Q: The target is an NlpC/P60 domain-containing protein from unclassified Caudoviricetes.

Target sequence: MHWSDKYMGMEYDEDSFDCATFALTVARERGINATLPTYTLKDSKSHSLICEFKDDYAKPVEGPIDGHPVILFKDGKPSHIGVCVKIYEEWHIQHNVEKMGVIRQPMYMLESRIEGFYQWLT

Starting minibinder: MSEKKIRQIRLIILLGHKAEEFFEKKLEAMEKNGASEEDIEEAEKAKEKVHSVLIKAWKEVEKL

Folding the sequences together gives this model.
Amino acid sequence: MHWSDKYMGMEYDEDSFDCATFALTVARERGINATLPTYTLKDSKSHSLICEFKDDYAKPVEGPIDGHPVILFKDGKPSHIGVCVKIYEEWHIQHNVEKMGVIRQPMYMLESRIEGFYQWLT
Amino acid sequence: MSEKKIRQIRLIILLGHKAEEFFEKKLEAMEKNGASEEDIEEAEKAKEKVHSVLIKAWKEVEKL
């Protein structure tokens, strides 16, 4: 049983449980003291807000870190956030997707959408 | 994509994940108990079939 298995199938809700809320939930349950401003979650309709937190809440890194964020392009903008998950020697991205909920897929399938890898600031 | 189709894809992904977990656990037990190479290969092939279904479903998600 991998630590990420328990999140599979959780339902997306644009007001209370979007891509950013999921990434924070994972971080905190794994003991990473990650933060985001509370009002950002309520205004998640603006995908650009996720990119703005990079300066204060996460720093860019060269490659994936287990349990830490990855930023993905959506509609041509770097506005979707997922979680890097390492299972044995293979990287996956687990993310909360509108209409689909929390899914986990091999990272290589999303490679063309990756803006960059990040480490939560604490 | 219709809401009915989206719901089908979501179900396929969730069930496919459960099936992959099942085969992972089965393969771990088979190696621990010294199952034959033929039995291990058969279980691996079944897991690969589940994975190929998931790949198709994940590609449909990218159309959302």

All structures and binding outcomes here are computed predictions, not laboratory measurements.

What does L14Y+W58I+L64S do to the binder?

A: It is predicted to diminish binding sharply. In the starting design, binder L14 rests against target M8 and G9, W58 covers target Q105, P106 and M109, and L64 only grazes target E98 and M100. The mutant has no reliable placement, so contacts cannot single out a cause, though isoleucine offers much less surface than tryptophan.

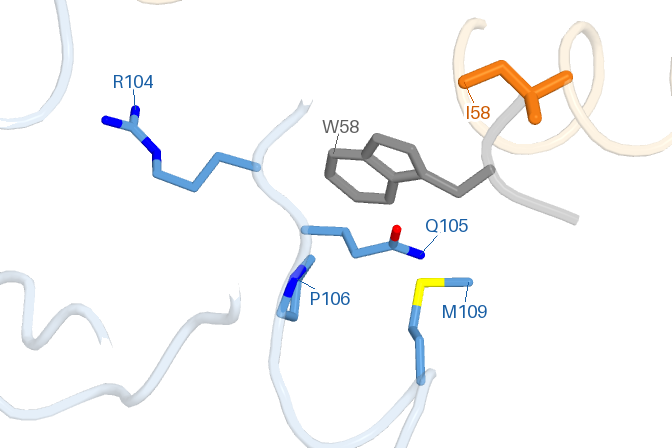
W58I overlaid on the earlier pose, with the old side chain gray, the new one orange, and target R104, Q105, P106 and M109 blue. Each close-up shows one of several predicted models, with close polar atoms joined by dashes; a bond that most other predictions lack is treated as absent in the text.

Q: How about R10H+K25W+W58Y?

A: The calculation strongly disfavors it. Binder R10 normally lies against target G9 and M100 and hydrogen bonds to their backbones, which a shorter histidine may not reach. Tyrosine shrinks the ring system at 58, while tryptophan adds bulk where K25 just brushes target M1. With no trustworthy pose, these remain possible explanations.

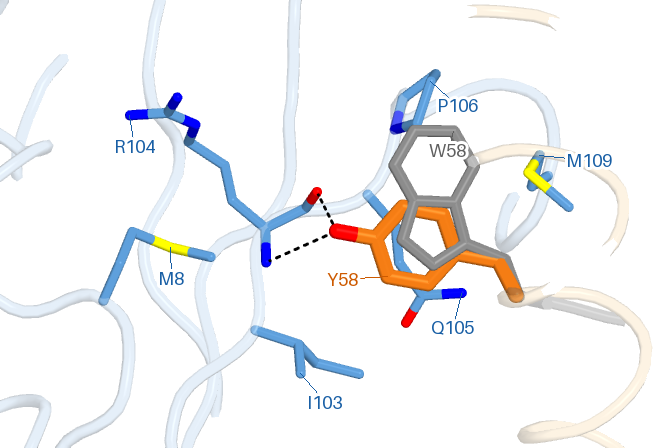
W58Y beside target I103, R104, Q105, P106 and M109.

Q: And R10N+H17F+L64Y?

A: That is a large predicted loss, and the mutant's placement is uncertain. Binder H17 touches target M8 and hydrogen bonds to target R104, a bond phenylalanine's side chain cannot make. Asparagine at 10 also lacks arginine's reach, so either substitution could matter, as could the bulkier terminal residue.

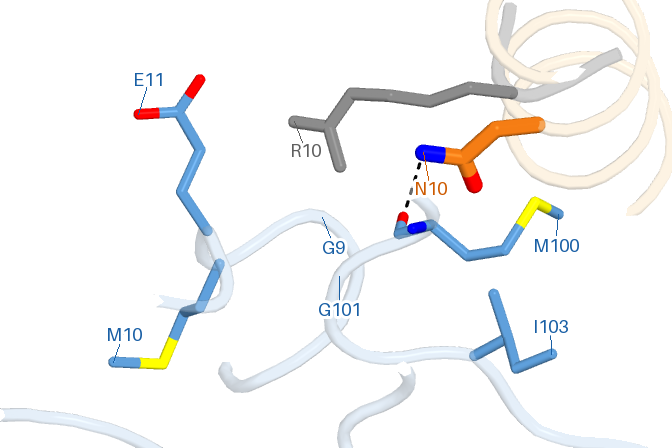
R10N near target G9, M10, E11 and M100.

Q: What happens with R10Y+E28M+V61A?

A: It is far inferior by the score, so the starting sequence remains the working design. The substitutions remove the arginine that bonds to the target backbone, the glutamate that hydrogen bonds to target Y88, and part of the side chain resting on target M100 and I103. No dependable pose emerges to separate their effects.

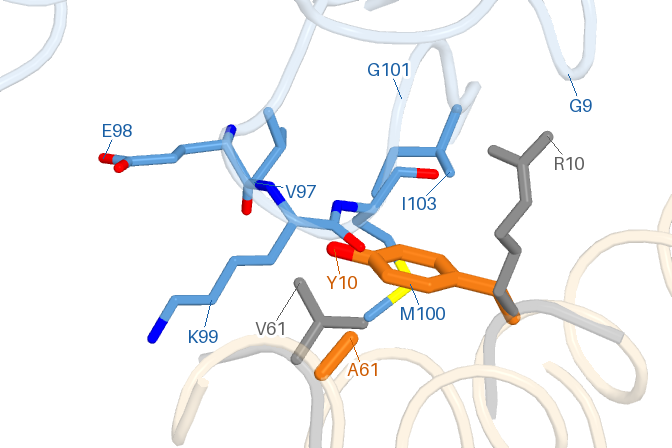
R10Y+V61A overlaid on the earlier pose, near target G9, K99, M100 and I103.

Q: What about H17D+E28I?

A: The predicted effect is positive, and this becomes the working design. Binder D17 keeps the contact with target M8 and replaces the hydrogen bond to target R104 with a salt bridge. I28 trades a hydrogen bond to target Y88 for packing against it. Elsewhere, binder E24 now touches Y88, and binder H51 hydrogen bonds to target Y108. An acid facing arginine and a nonpolar group beside an aromatic ring are both plausible matches, but neither can take sole credit.

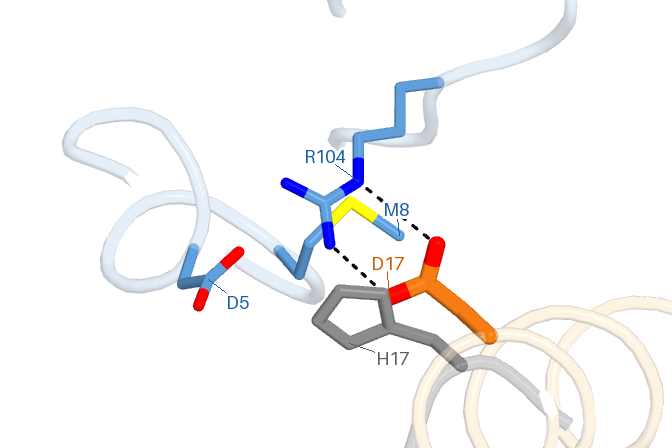
H17D with target D5, M8 and R104.

Q: From there, how does S36P+K49D+W58L fare?

A: Binding is predicted to diminish greatly, and the mutant cannot be placed with confidence. Binder S36, in the loop, and K49, in the second helix, have no lasting contact with the target. W58 does, which makes the loss of its broad ring over target Q105, P106 and M109 a natural suspect.

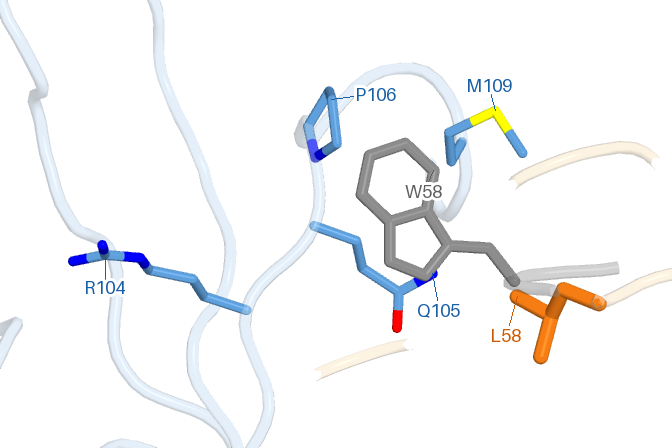
W58L overlaid on the earlier pose, beside target R104, Q105, P106 and M109.

Q: And just S36P+W58L?

A: This too is heavily disfavored by the calculation, again without a reliable pose, so the loss does not require K49D. Leucine may be too small to cover the target surface around P106, although proline could also alter the loop connecting the binder's helices.

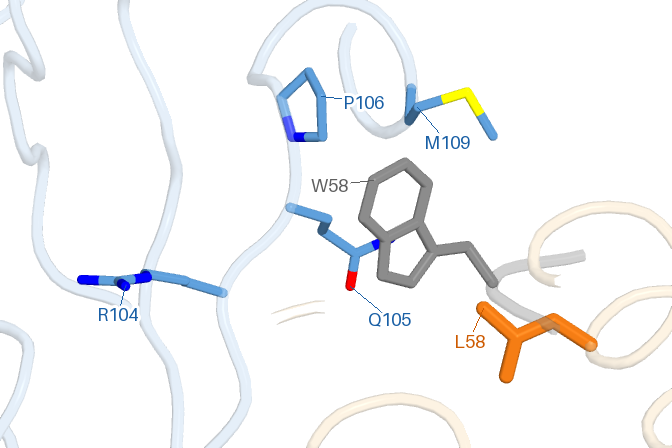
W58L against target Q105, P106 and M109, superimposed on the earlier pose.

Q: What does I9N+I13A+E62G give?

A: It gives a steep predicted loss. In the working design, I9 contacts target M100, I13 contacts target I103, and E62 forms a salt bridge with target R113. The mutant makes the first polar, shortens the second and replaces the third with glycine, which tends to destabilize helices. Its pose is unresolved, and any of these could contribute.

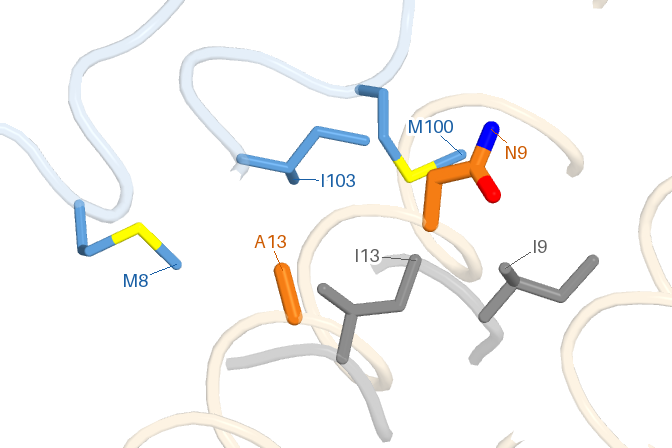
I9N+I13A overlaid on the earlier pose, with target M8, M100 and I103.

Q: How does E21Q+K49E+W58F compare?

A: By the score, it is much inferior, and it has no convincing placement. Binder E21 sits near the like-charged target D5 but also forms a salt bridge with target R104, so neutral glutamine would remove both repulsion and attraction. K49 has no steady target partner. Phenylalanine keeps position 58 aromatic but may cover too little of the target, a tentative reading given the accompanying substitutions.

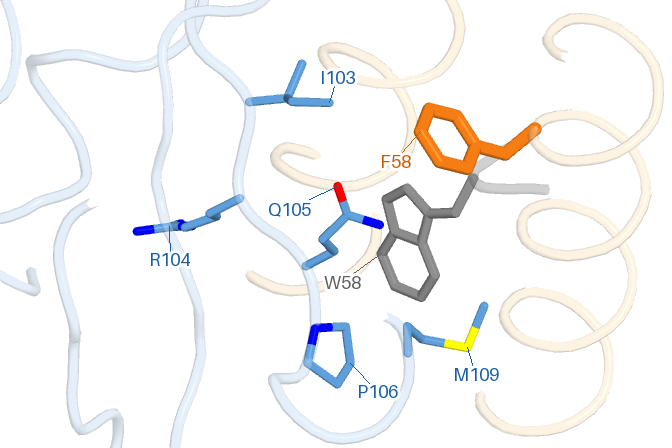
W58F overlaid on the earlier pose, near target I103, Q105, P106 and M109.

Q: What about I9V+L14G+D17M?

A: The predicted effect is strongly negative. Methionine cannot keep binder D17's salt bridge to target R104, glycine removes the side chain lying on target M8 and G9, and valine shortens the one touching target M100. These are inferred costs, since the mutant's position on the target is uncertain.

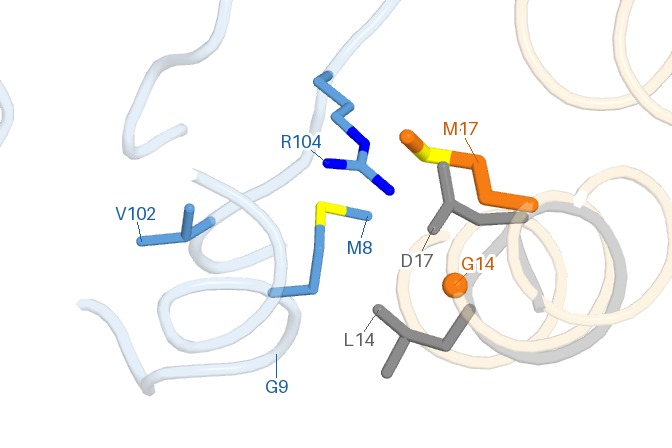
L14G+D17M overlaid on the earlier pose, with target M8, G9, V102 and R104.

Q: And I13L+E24R+L64A?

A: The calculation disfavors it. Binder L13 touches target Q105 as well as I103, R24 keeps the contact with target Y88, and A64 loses leucine's contact with target M100. The binder also adopts a different pose, so the local contacts do not clearly explain the result.

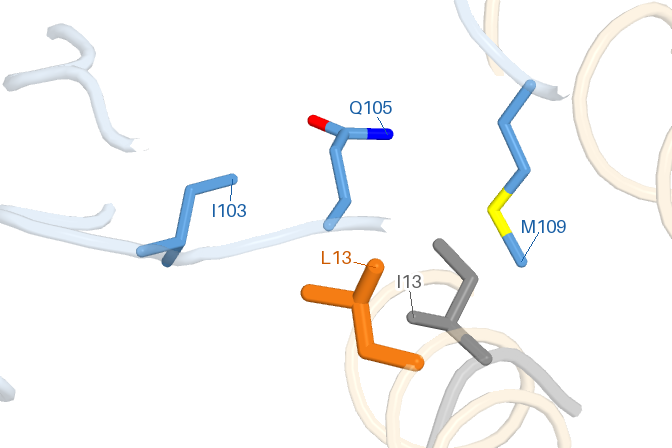
I13L with target I103, Q105 and M109, the old binder overlaid on the new pose.

Q: What happens with L14F+D17E?

A: A large predicted loss follows. Binder F14 has no stable target contact where leucine meets M8 and G9. E17 retains the salt bridge to target R104 but leaves M8. Binder R10 also loses its hydrogen bond to target G9, while I13 and E24 lose their contacts with target I103 and Y88, respectively. The larger side chains may keep the first helix from seating closely.

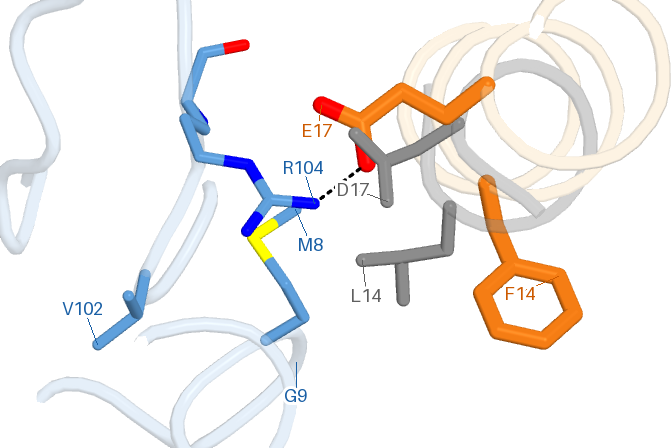
L14F+D17E beside target M8, G9, V102 and R104.

Q: How about E21M+E24R+K25R?

A: It is predicted to boost binding and becomes the working design. Binder M21 gives up the salt bridge to target R104, but removes a negative charge near target D5 and rests on target I87. R24 still touches target Y88, adding a salt bridge to E90 and a hydrogen bond to the I87 backbone. Where K25 has no steady partner, R25 meets target M1 and Y88 and pairs with D5. Binder D17 also now packs against R104.

Better charge matching to the target's acids probably helps. E24R also appears in a disfavored mutant, however, so the credit belongs to the combination.

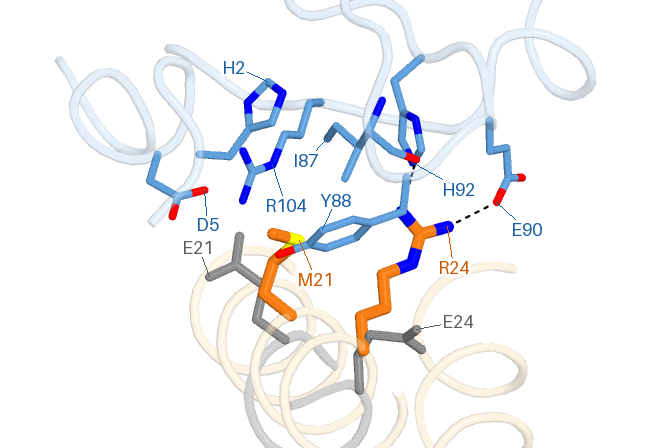
E21M+E24R among target D5, I87, Y88, E90 and R104.

Q: What does D17E+L64V do on that background?

A: It is inferior by the score. Binder E17 keeps the contact with target M8 and the salt bridge to R104, but no longer packs against that arginine. V64 touches target K99 instead of M100. Aspartate's shorter reach may fit better, though the terminal substitution could also be responsible.

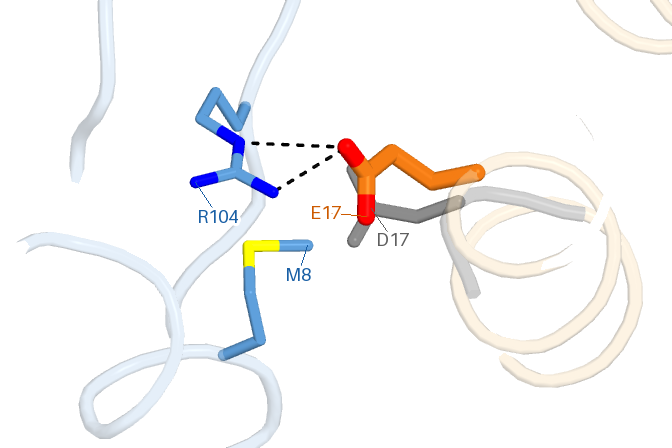
D17E with target M8 and R104.

Q: And M21Y+E62I?

A: Here the predicted effect is negative. Binder Y21 touches target Y88 in addition to I87, but binder R24 loses its hydrogen bond to the I87 backbone. I62 exchanges the salt bridge with target R113 for contact with target L110. The added packing apparently does not repay the lost polar interactions.

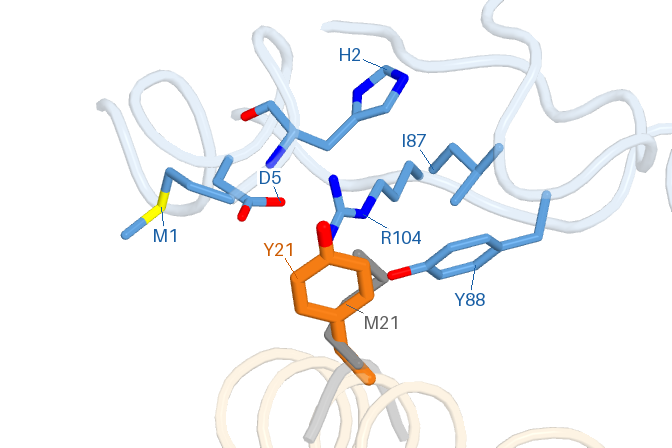
M21Y near target D5, I87, Y88 and R104.

Q: How does R10S+D17A+L64M fare?

A: It is strongly disfavored by the calculation, and the pose shifts. Binder S10 only skims target M100 and I103, without arginine's backbone bonds, and A17 touches target P106 instead of M8 and R104. Binder I13 and L14 lose contact with target I103 and G9, respectively, and R24 loses its bond to target I87.

New contacts do form, from binder E20, M21 and M64 to target Y108, H92 and K99, respectively. They seem insufficient to replace the interactions that position the first helix.

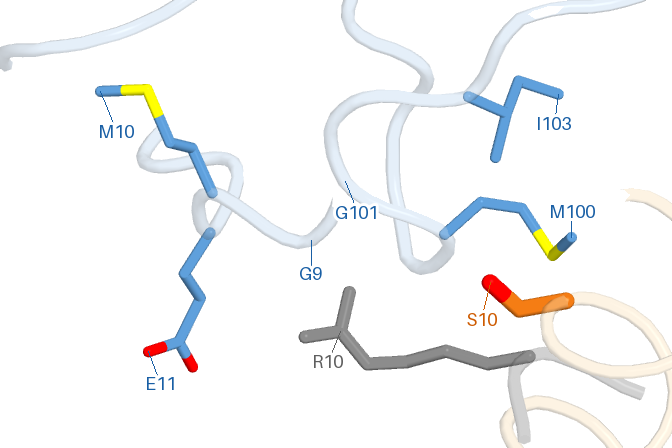
R10S near target G9, M100, G101 and I103.

Q: Which design comes out best overall?

A: The one carrying H17D+E21M+E24R+K25R+E28I, a large predicted gain over the start, with a confidently modelled interface.

Final sequence: MSEKKIRQIRLIILLGDKAEMFFRRKLIAMEKNGASEEDIEEAEKAKEKVHSVLIKAWKEVEKL

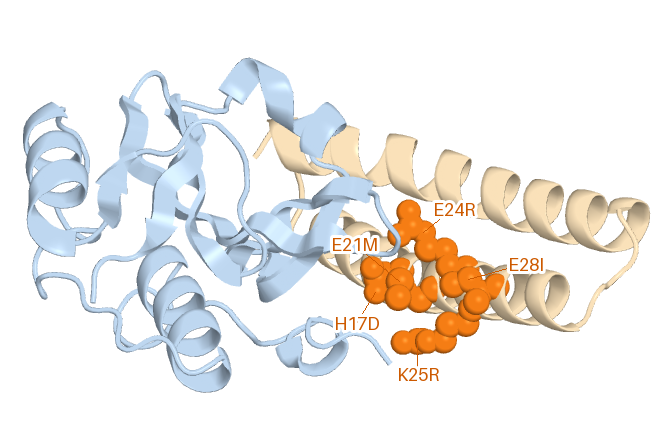
The whole final complex, with the target pale blue, the binder pale orange and the side chains that differ from the start as orange spheres.

Q: What does this target want from a binder?

A: Along the binder's first helix, the predictions favor a long hydrogen bond donor, R10, for the target's G9 and M100 backbones, and a short acid, D17, for target R104. Aliphatic I6, I9, I13 and L14 cover the surface around target M8, M100 and I103. Farther along, nonpolar M21 and I28 meet target I87 and Y88, while positive R24 and R25 pair with target E90 and D5.

On the second helix, they favor broad W58 over target Q105, P106 and M109, polar H51 by target Y108, and acidic E62 opposite target R113. Nonpolar V61 and the terminal L64 rest on target M100.

The predictions argue against replacing binder R10 or W58, swapping L14 for an aromatic residue or glycine, and lengthening or neutralizing D17. Every mutant doing so is disfavored, although each carries other substitutions, so these preferences are inferred from recurring patterns.